Side-chain replacements in a minibinder for a Gemella DUF402 protein

The target is a DUF402 domain-containing protein from Gemella.

Target sequence: MYRGERPKKGDVVKIIAYKHDGSIHRIWHKNVVLEADEQVLILANNRTLVTENDGRTWVTKEVALVYFHNECWFNIICMFREDGVHYYSNLSSPFAYDVDGVKYIDYDLDIKKYPDGKYFLLDEDEYNQNKVRYKYGEKIDKILKYNVNKLQEWIDKNHGALAPDFADVWLENYEKIMGEDQNVKRKI

Starting binder sequence: MARKRPITREEIEELLDKYKIDDEEFRNFGRNLFDIARKNGIDIRGLILFIVQFARKAEKEYFKIQ

Computed backbone of the complex, before any changes:
């Protein structure tokens, strides 16, 4: 579902997560594109509106970087908190992009990595329930479990968004873009 | 704007064939999404390429991990 063009640096786009049945899981309404190439899409948000699957809305409070790779069955969120950078990695379909924004299917499982480097696979119960509820097939299940291992390798080897300087480099990039349009103050 | 109509079952099968999605599990994923849109009166023609791209990437990934 491409309009034939990638998003451009500085574009403001939605991120739309779906469930396996095509229902909306979550929408982040405003995300600034920092980088887009054939494989990688990096965005940032701060104080953006989020819509949940039940229509409830809220506004984010922390700066986040969002990393997509077109061959990865996960995406990676870097959250900037008082005690350091937290990494929230969601098992997902590979992303797609069109006039509506960045789209992916959420597959329930996530890995959370803390500033001390420890990480944990979470939401296995939700995955097992949703596998039945949404009727994930055997082949999808195999793909997702393989990609849990791949994501763990990325974490262990500091690949992609897990690279040691990734968060600092792209936060600075984001601040530069926002500073060109207005004075930017961060709260700690 | 032109009138919207539900995608037909025949159109679903033609899209799956056109994009060479051969695996039955991934074909069923596409059928289920289109059936849900049809039952709810949702025109998901804007999502057609997303669904097809997903099915193709899933086939590629599955063969890679064999």
């Amino acid at each position: 579902m491409y309009r034939g063009e990638r998003p451009k640096k500085g574009d403001v786009v939605k991120i739309i997560a779906y469930k396996h049945d095509g229902s909306i899981h979550r929408i982040w309404h405003k995300n600034v594109v920092l980088e887009a190439d054939e494989q990688v899409l990096i965005l940032a948000n701060n104080r953006t509106l989020v819509t949940e699957n039940d229509g409830r809305t809220w506004v984010t409070k922390e700066v986040a970087l969002v990393y997509f790779h077109n061959e990865c069955w996960f995406n990676i969120i870097c959250m900037f908190r008082e005690d350091g950078v937290h990494y929230y990695s969601n098992l997902s379909s590979p992303f797609a992009y069109d006039v509506d924004g960045v789209k992916y299917i959420d597959y329930d499982l996530d890995i959370k990595k803390y500033p001390d480097g420890k990480y944990f696979l979470l939401d296995e119960d939700e995955y097992n329930q949703n596998k039945v509820r949404y009727k994930y097939g055997e082949k999808i299940d195999k793909i997702l479990k393989y990609n849990v291992n791949k994501l763990q390798e990325w974490i262990d080897k500091n690949h992609g968004a897990l690279a040691p300087d990734f968060a600092d480099v792209w936060l600075e990039n984001y601040e530069k873009i926002m500073g060109e349009d207005q004075n930017v103050k961060r709260k700690i | 704007m032109a009138r919207k109509r539900p995608i037909t079952r025949e159109e679903i099968e033609e899209l799956l064939d056109k994009y060479k999605i051969d695996d039955e599990e991934f074909r069923n994923f596409g059928r289920n999404l289109f059936d849900i849109a049809r039952k709810n009166g949702i025109d998901i023609r804007g999502l057609i390429l997303f669904i097809v791209q997903f099915a193709r990437k899933a086939e590629k990934e599955y063969f890679k991990i064999q």

All structures here are computer models, and every binding outcome is predicted from them rather than measured.

The first mutant changes binder glutamine 53 to tyrosine, phenylalanine 54 to lysine and tyrosine 62 to phenylalanine. In the target, Gln53 grazes Met1, Phe54 rests against Trp73, Ser93, Ile105, Tyr107 and Ile140, and Tyr62 meets Lys139, Lys142 and Ile143. The result is a predicted loss. The binder shifts, Tyr53 and Phe62 lie against target Met1 and Tyr146 respectively, and Lys54 turns to a salt bridge with target Glu71. Abandoning the largely hydrophobic patch at position 54 is a plausible cost, though the replacements cannot be judged separately.

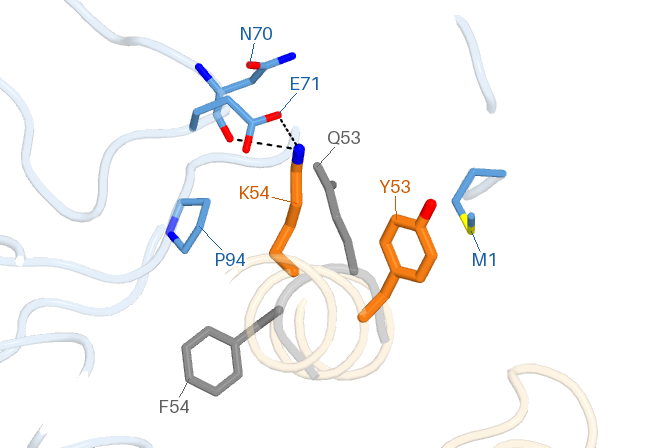
Phenylalanine 54 to lysine and glutamine 53 to tyrosine near target Met1, Asn70, Glu71 and Pro94, with old side chains gray (laid onto the new pose), new ones orange and target residues blue. Each close-up shows one of several predicted models, with close polar atoms joined by dashes; only those that persist from model to model count as bonds in the text.

Changing phenylalanine 29 to proline removes a ring in the binder's second helix that leans on target His20. This mutant is predicted to bind far more weakly, and the model cannot place it reliably on the target. Proline lacks the backbone NH that a helix uses for hydrogen bonding, so it probably distorts this one.

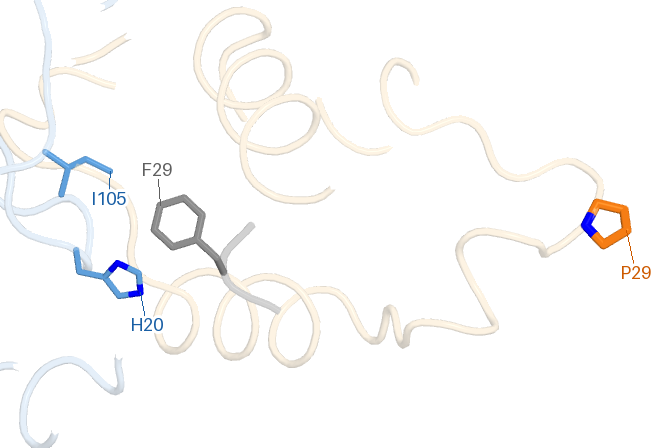
Phenylalanine 29 to proline, laid onto the parent's pose, near target His20 and Ile105.

Binder Ile36, farther along that helix, only brushes target Asp21. Changing isoleucine 36 to arginine leaves predicted binding about the same. Arg36 lies against Asp21 without forming a salt bridge, so the opposite charges seem to bring little benefit.

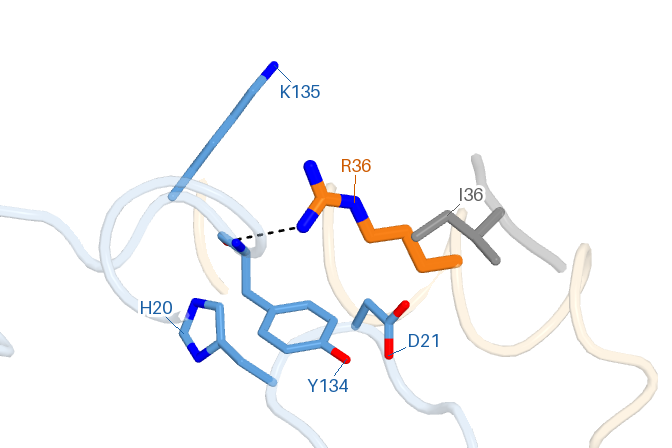
Isoleucine 36 to arginine, with target His20, Asp21, Tyr134 and Lys135.

Glutamate 61 to lysine reverses a charge in the binder's third helix, where Glu61 touches target Trp73 and Ile143 and hydrogen bonds to Asn147. The replacement is expected to hurt. In a shifted pose, Lys61 pairs with target Glu71 but loses the old contacts and sits near the target's positive Lys150. The new salt bridge apparently cannot make up for both drawbacks.

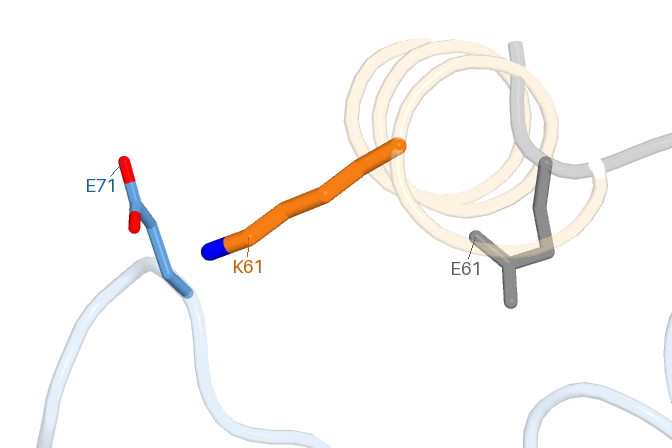
Glutamate 61 to lysine beside target Glu71, with the old binder laid onto the new pose.

Aspartate 23 to phenylalanine alters a binder loop residue that forms a salt bridge with target Lys139. The mutant is level with the parent sequence by the score. Phe23 finds no lasting partner, but the binder moves and its Asp43 gains a backbone hydrogen bond to target Asp100. The salt bridge appears dispensable, perhaps because new contacts offset it.

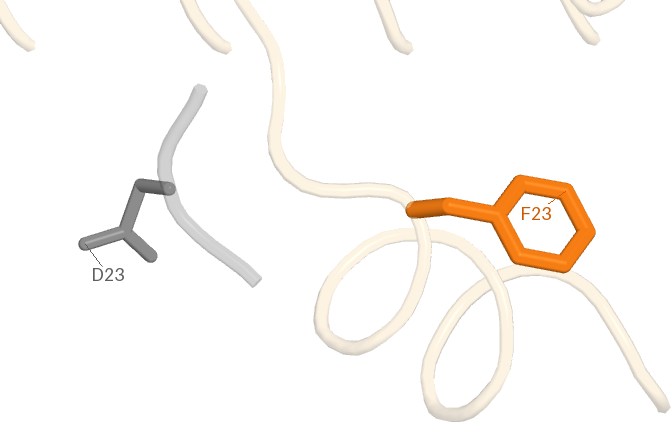
Aspartate 23 to phenylalanine, with the old binder laid onto the new pose and no target residue near enough to draw.

Isoleucine 36 to methionine puts a flexible side chain where the binder just reaches target Asp21. Predicted binding is essentially unchanged. Met36 settles against Asp21, as arginine did, and that contact alone seems to be worth little.

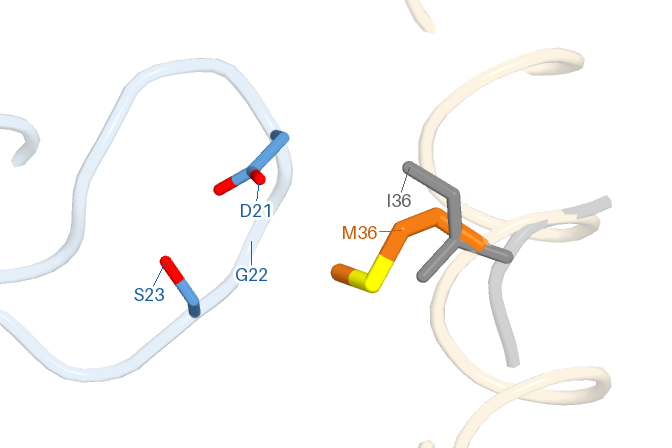
Isoleucine 36 to methionine, with target Asp21, Gly22 and Ser23.

Lysine 60 to tyrosine changes a third-helix residue with no steady hold on the target. The two sequences perform alike in silico. Tyr60 also stays free of the target, which probably explains the indifference.

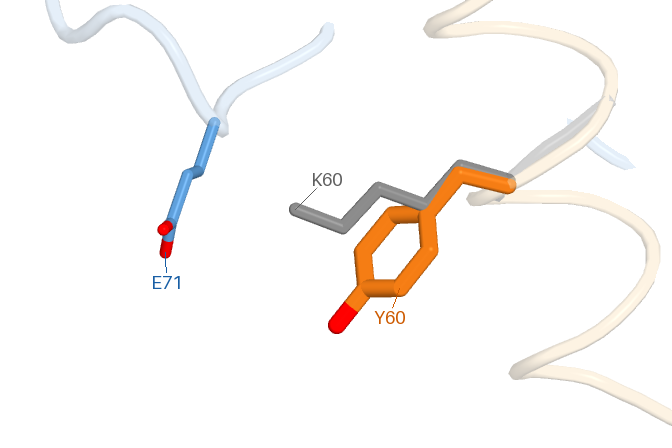
Lysine 60 to tyrosine near target Glu71.

Binder Lys57 hydrogen bonds to the backbone of target Asn70 and lies along Pro94. Changing lysine 57 to arginine is expected to make little difference. Arg57 keeps the hydrogen bond and trades Pro94 for packing on target Met1 and Asn70, suggesting that either long, basic side chain can serve.

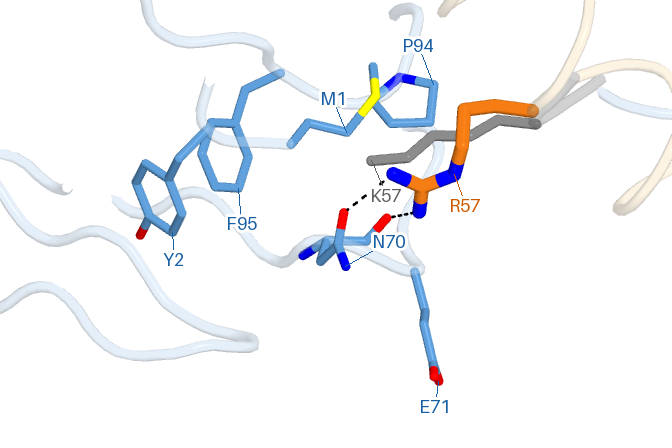
Lysine 57 to arginine among target Met1, Asn70, Pro94 and their neighbors.

Phenylalanine 50 to leucine shrinks a third-helix side chain that sits on target Met1 and the strand residues Ala96, Lys103, Tyr104 and Ile105. The mutant is predicted to bind more tightly and becomes the parent sequence. Leu50 keeps the strand contacts and exchanges Met1 for target Tyr18, while a shift lets binder Gly46 make a backbone hydrogen bond to target Lys103. The gain may come from this reseating rather than from smaller size as such.

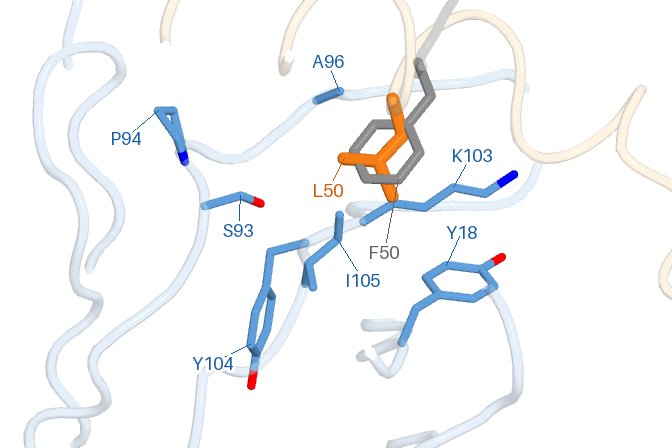
Phenylalanine 50 to leucine, with target Tyr18, Ala96, Lys103, Tyr104 and Ile105.

The next mutant combines phenylalanine 29 to tyrosine, glutamate 61 to lysine and lysine 64 to leucine. On the target, Phe29 now touches His20 and Ile140, Glu61 holds Trp73, Ile143 and Asn147, and Lys64 lies near the like-charged Lys150. This combination underperforms badly in silico. Tyr29 adds a hydrogen bond to target Tyr107, but the pose shifts and neither Lys61 nor Leu64 engages the target. Lys61 is a likely contributor, having hurt on its own, although the others may share the blame.

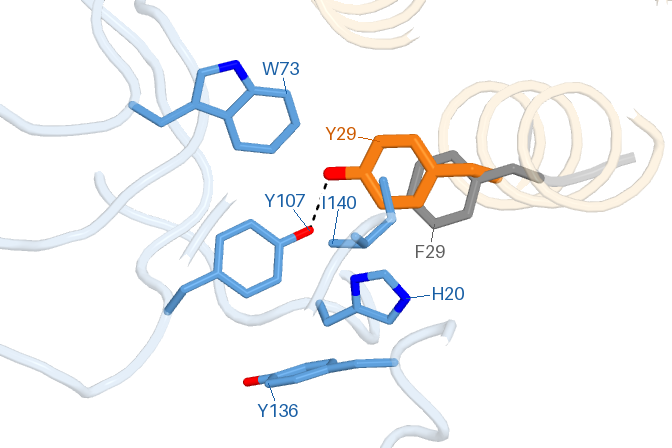
Phenylalanine 29 to tyrosine, with target His20, Tyr107 and Ile140.

Isoleucine 36 to tyrosine replaces a side chain that, in the current parent sequence, rests on target Asp21. The result is a large predicted gain, and Tyr36 is carried forward. Its ring extends across target Asp21, Gly22 and Ser23. Glycine leaves the loop backbone exposed, and a flat ring probably covers it in a way that arginine and methionine did not in the earlier background.

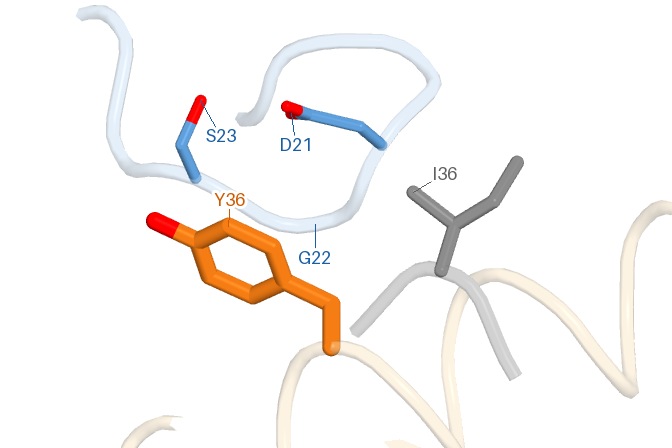
Isoleucine 36 to tyrosine beside target Asp21, Gly22 and Ser23.

Leucine 47 to asparagine, leucine 50 to phenylalanine and phenylalanine 54 to histidine come together in the third helix. Both leucines touch target Tyr18, Leu50 also covers Ala96, Lys103 and Ile105, and Phe54 meets Trp73, Ser93, Tyr107 and Ile140. The mutant is far inferior by the score. Asn47 hydrogen bonds to target Tyr18 and Lys103, and Phe50 stays on the strands, but His54 reaches only target Ile105. Making this hydrophobic face more polar probably costs more than the hydrogen bonds return.

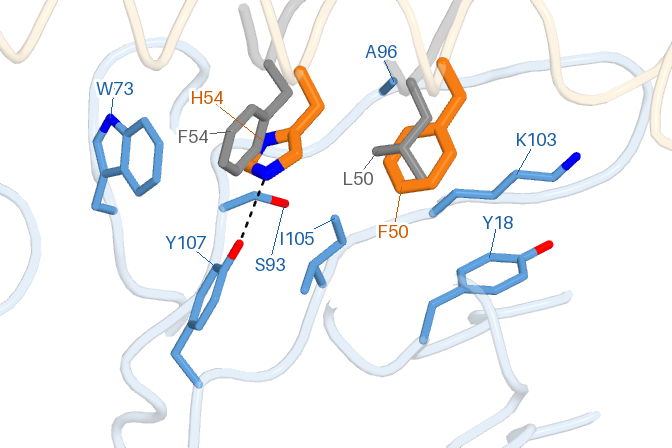
Leucine 50 to phenylalanine and phenylalanine 54 to histidine, with target Tyr18, Trp73, Ser93, Lys103 and Ile105.

Leucine 50 to asparagine swaps the side chain on target Tyr18, Ala96, Lys103 and Ile105 for a polar one of similar size. A large predicted loss follows. Asn50 hydrogen bonds to the backbone of target Met1 and Phe95 and keeps only Ala96 of its old partners, while the pose shifts and binder Phe54 leaves target Trp73. This single replacement suggests that the site needs a nonpolar side chain.

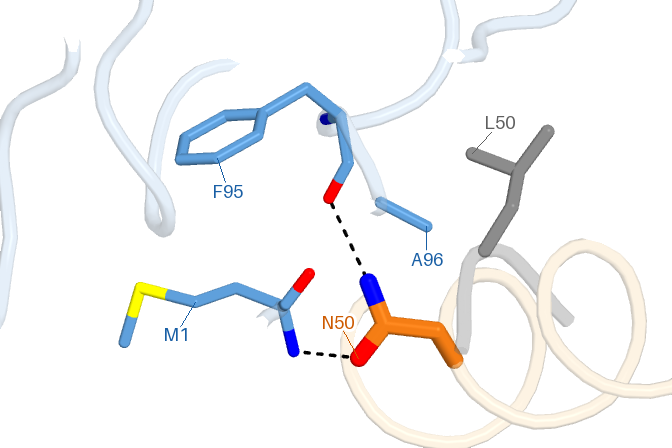
Leucine 50 to asparagine near target Met1, Phe95 and Ala96, with the old binder laid onto the new pose.

Another mutant carries lysine 57 to histidine, glutamate 61 to leucine and tyrosine 62 to glutamate. Lys57 contacts target Asn70 and Pro94, Glu61 contacts Trp73, Ile143 and Asn147, and Tyr62 contacts Lys139, Lys142 and Ile143. Together the replacements are expected to hurt greatly. His57 keeps its partners, Leu61 packs against target Ile143 and Tyr146 without the Asn147 hydrogen bond, and Glu62 retains only target Lys139, now in a salt bridge. Losing that hydrogen bond and the tyrosine's broad packing could both matter.

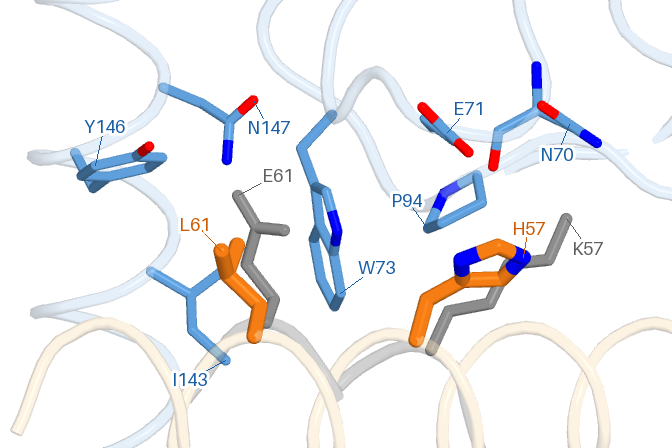
Glutamate 61 to leucine and lysine 57 to histidine, with target Asn70, Pro94, Ile143, Tyr146 and Asn147.

Phenylalanine 29 to isoleucine is joined by leucine 50 to phenylalanine and glutamine 53 to glutamate. In this parent sequence, Phe29 touches target His20 and Ile105, Leu50 occupies its strand site, and Gln53 skims target Arg3, Phe95 and Ala96. The mutant outperforms the parent in silico, and all three replacements are kept. Ile29 meets target His20 and Ile140, Phe50 adds Tyr104 to leucine's partners, and Glu53 hardly reaches Ala96. Binder Asn32 also gains a hydrogen bond to the backbone of target His20. No replacement can take sole credit, but the return of phenylalanine suggests that the best residue at position 50 depends on its surroundings.

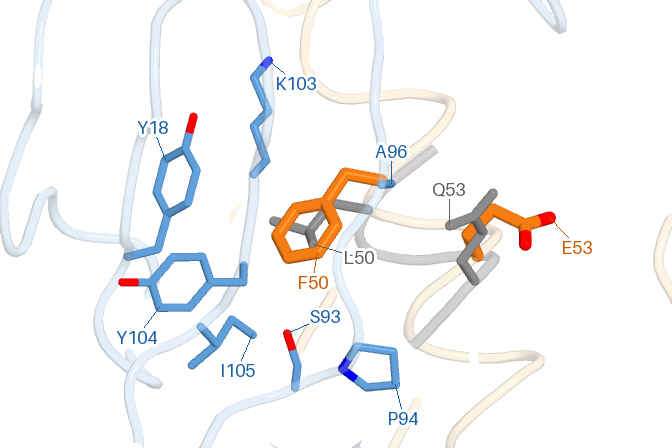
Leucine 50 to phenylalanine and glutamine 53 to glutamate, with target Tyr18, Ala96, Lys103, Tyr104 and Ile105.

Leucine 33 to methionine, glycine 46 to lysine and lysine 57 to alanine are tried together. Leu33 lies on target Tyr18 and Gly22, Gly46 makes its backbone bond to Lys103, and Lys57 holds Asn70 and Pro94. The mutant is predicted to bind more weakly. Met33 moves to target Asp21, Gly22 and Ile105, and Lys46 preserves the backbone bond. Ala57 cannot hydrogen bond to target Asn70, and binder Asn32 loses its bond to target His20, either of which may explain the decline.

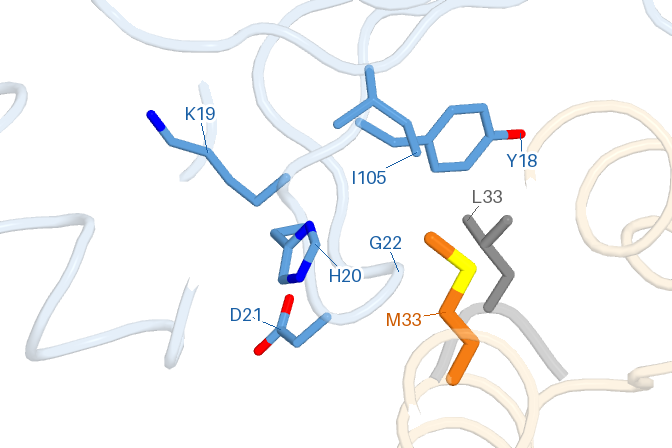
Leucine 33 to methionine, with target Tyr18, Asp21, Gly22 and Ile105.

Tyrosine 36 to methionine accompanies isoleucine 48 to valine and isoleucine 65 to lysine. Tyr36 covers target Gly22 and Ser23, Ile48 has no regular partner, and Ile65 fits against target Lys142, Ile143 and Tyr146. The predicted loss is large. Met36 touches only target Asp21, Val48 remains unengaged, and Lys65 keeps only target Tyr146. Removing the ring probably undoes its earlier benefit, though reduced packing at position 65 may also contribute.

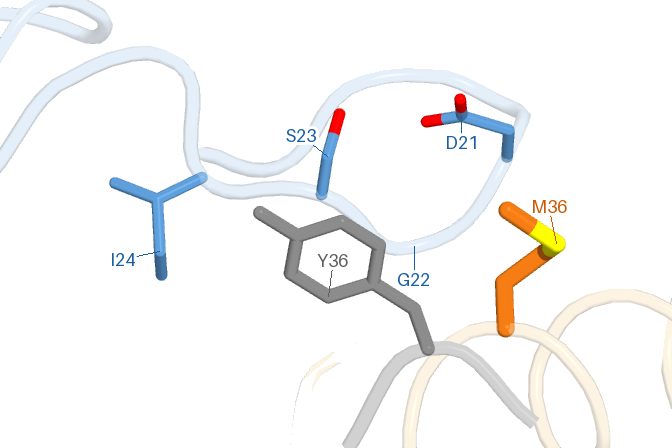
Tyrosine 36 to methionine, with target Asp21, Gly22, Ser23 and Ile24.

Asparagine 32 to aspartate is combined with phenylalanine 50 to methionine and glutamate 53 to phenylalanine. Asn32 bonds to the backbone of target His20 and touches Asp21, Phe50 spans the strand site, and Glu53 grazes target Ala96. This mutant is far inferior by the score. Asp32 loses the hydrogen bond, Met50 keeps only target Ala96 and Lys103, and Phe53 lies against target Met1. Thinner packing at position 50 and an acid placed near the target's Asp21 are both plausible causes.

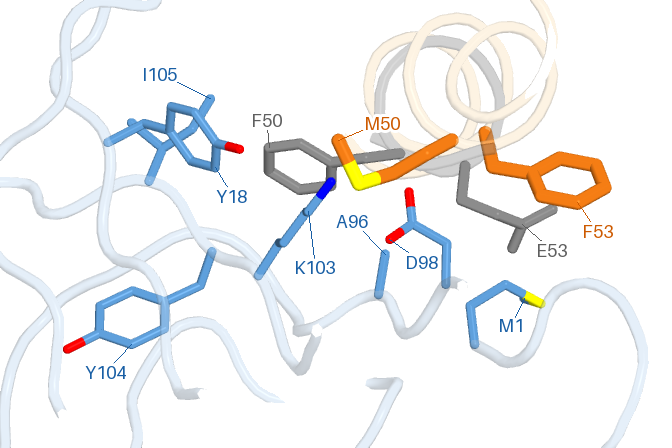
Phenylalanine 50 to methionine and glutamate 53 to phenylalanine, with target Met1, Tyr18, Ala96, Lys103 and Ile105.

The best design overall carries phenylalanine 29 to isoleucine, isoleucine 36 to tyrosine and glutamine 53 to glutamate, with position 50 back at its original phenylalanine. It is predicted to bind far more tightly than the starting binder, and its interface is modeled with confidence.

Final binder sequence: MARKRPITREEIEELLDKYKIDDEEFRNIGRNLFDYARKNGIDIRGLILFIVEFARKAEKEYFKIQ

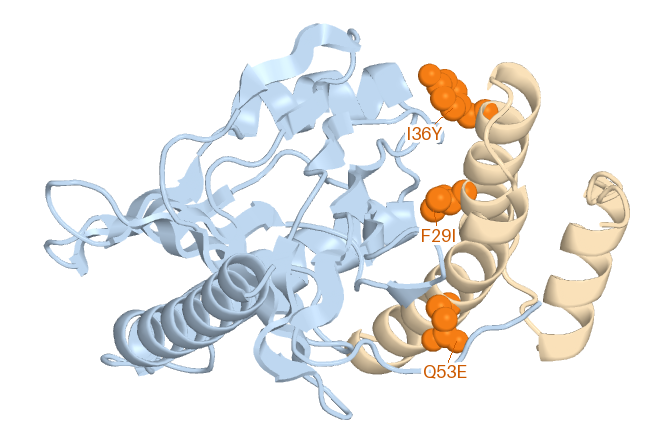
The whole final complex, with the target pale blue, the binder pale orange and side chains that differ from the start as orange spheres.

For this target, the predictions favor a hydrophobic center on the binder's third helix. Position 50 suits phenylalanine or leucine over target Tyr18, Ala96, Lys103 and Ile105, and position 54 appears to suit phenylalanine against Trp73 and Ile140. On the second helix, tyrosine at position 36, covering the target loop at Gly22 and Ser23, gives the largest predicted gain from a single replacement, while position 29 accepts isoleucine or phenylalanine beside target His20.

Around this center, the models favor glutamate at position 61 for target Asn147 and lysine or arginine at 57 for the Asn70 backbone. Binder Asn32, Tyr62 and Ile65 also look worth keeping, although they are changed only in combinations. Positions 23 and 60 seem tolerant. The predictions argue against proline at 29, lysine at 61 and polar side chains at 50 or, less certainly, 54. They also warn against giving up broad packing for a new salt bridge or hydrogen bond.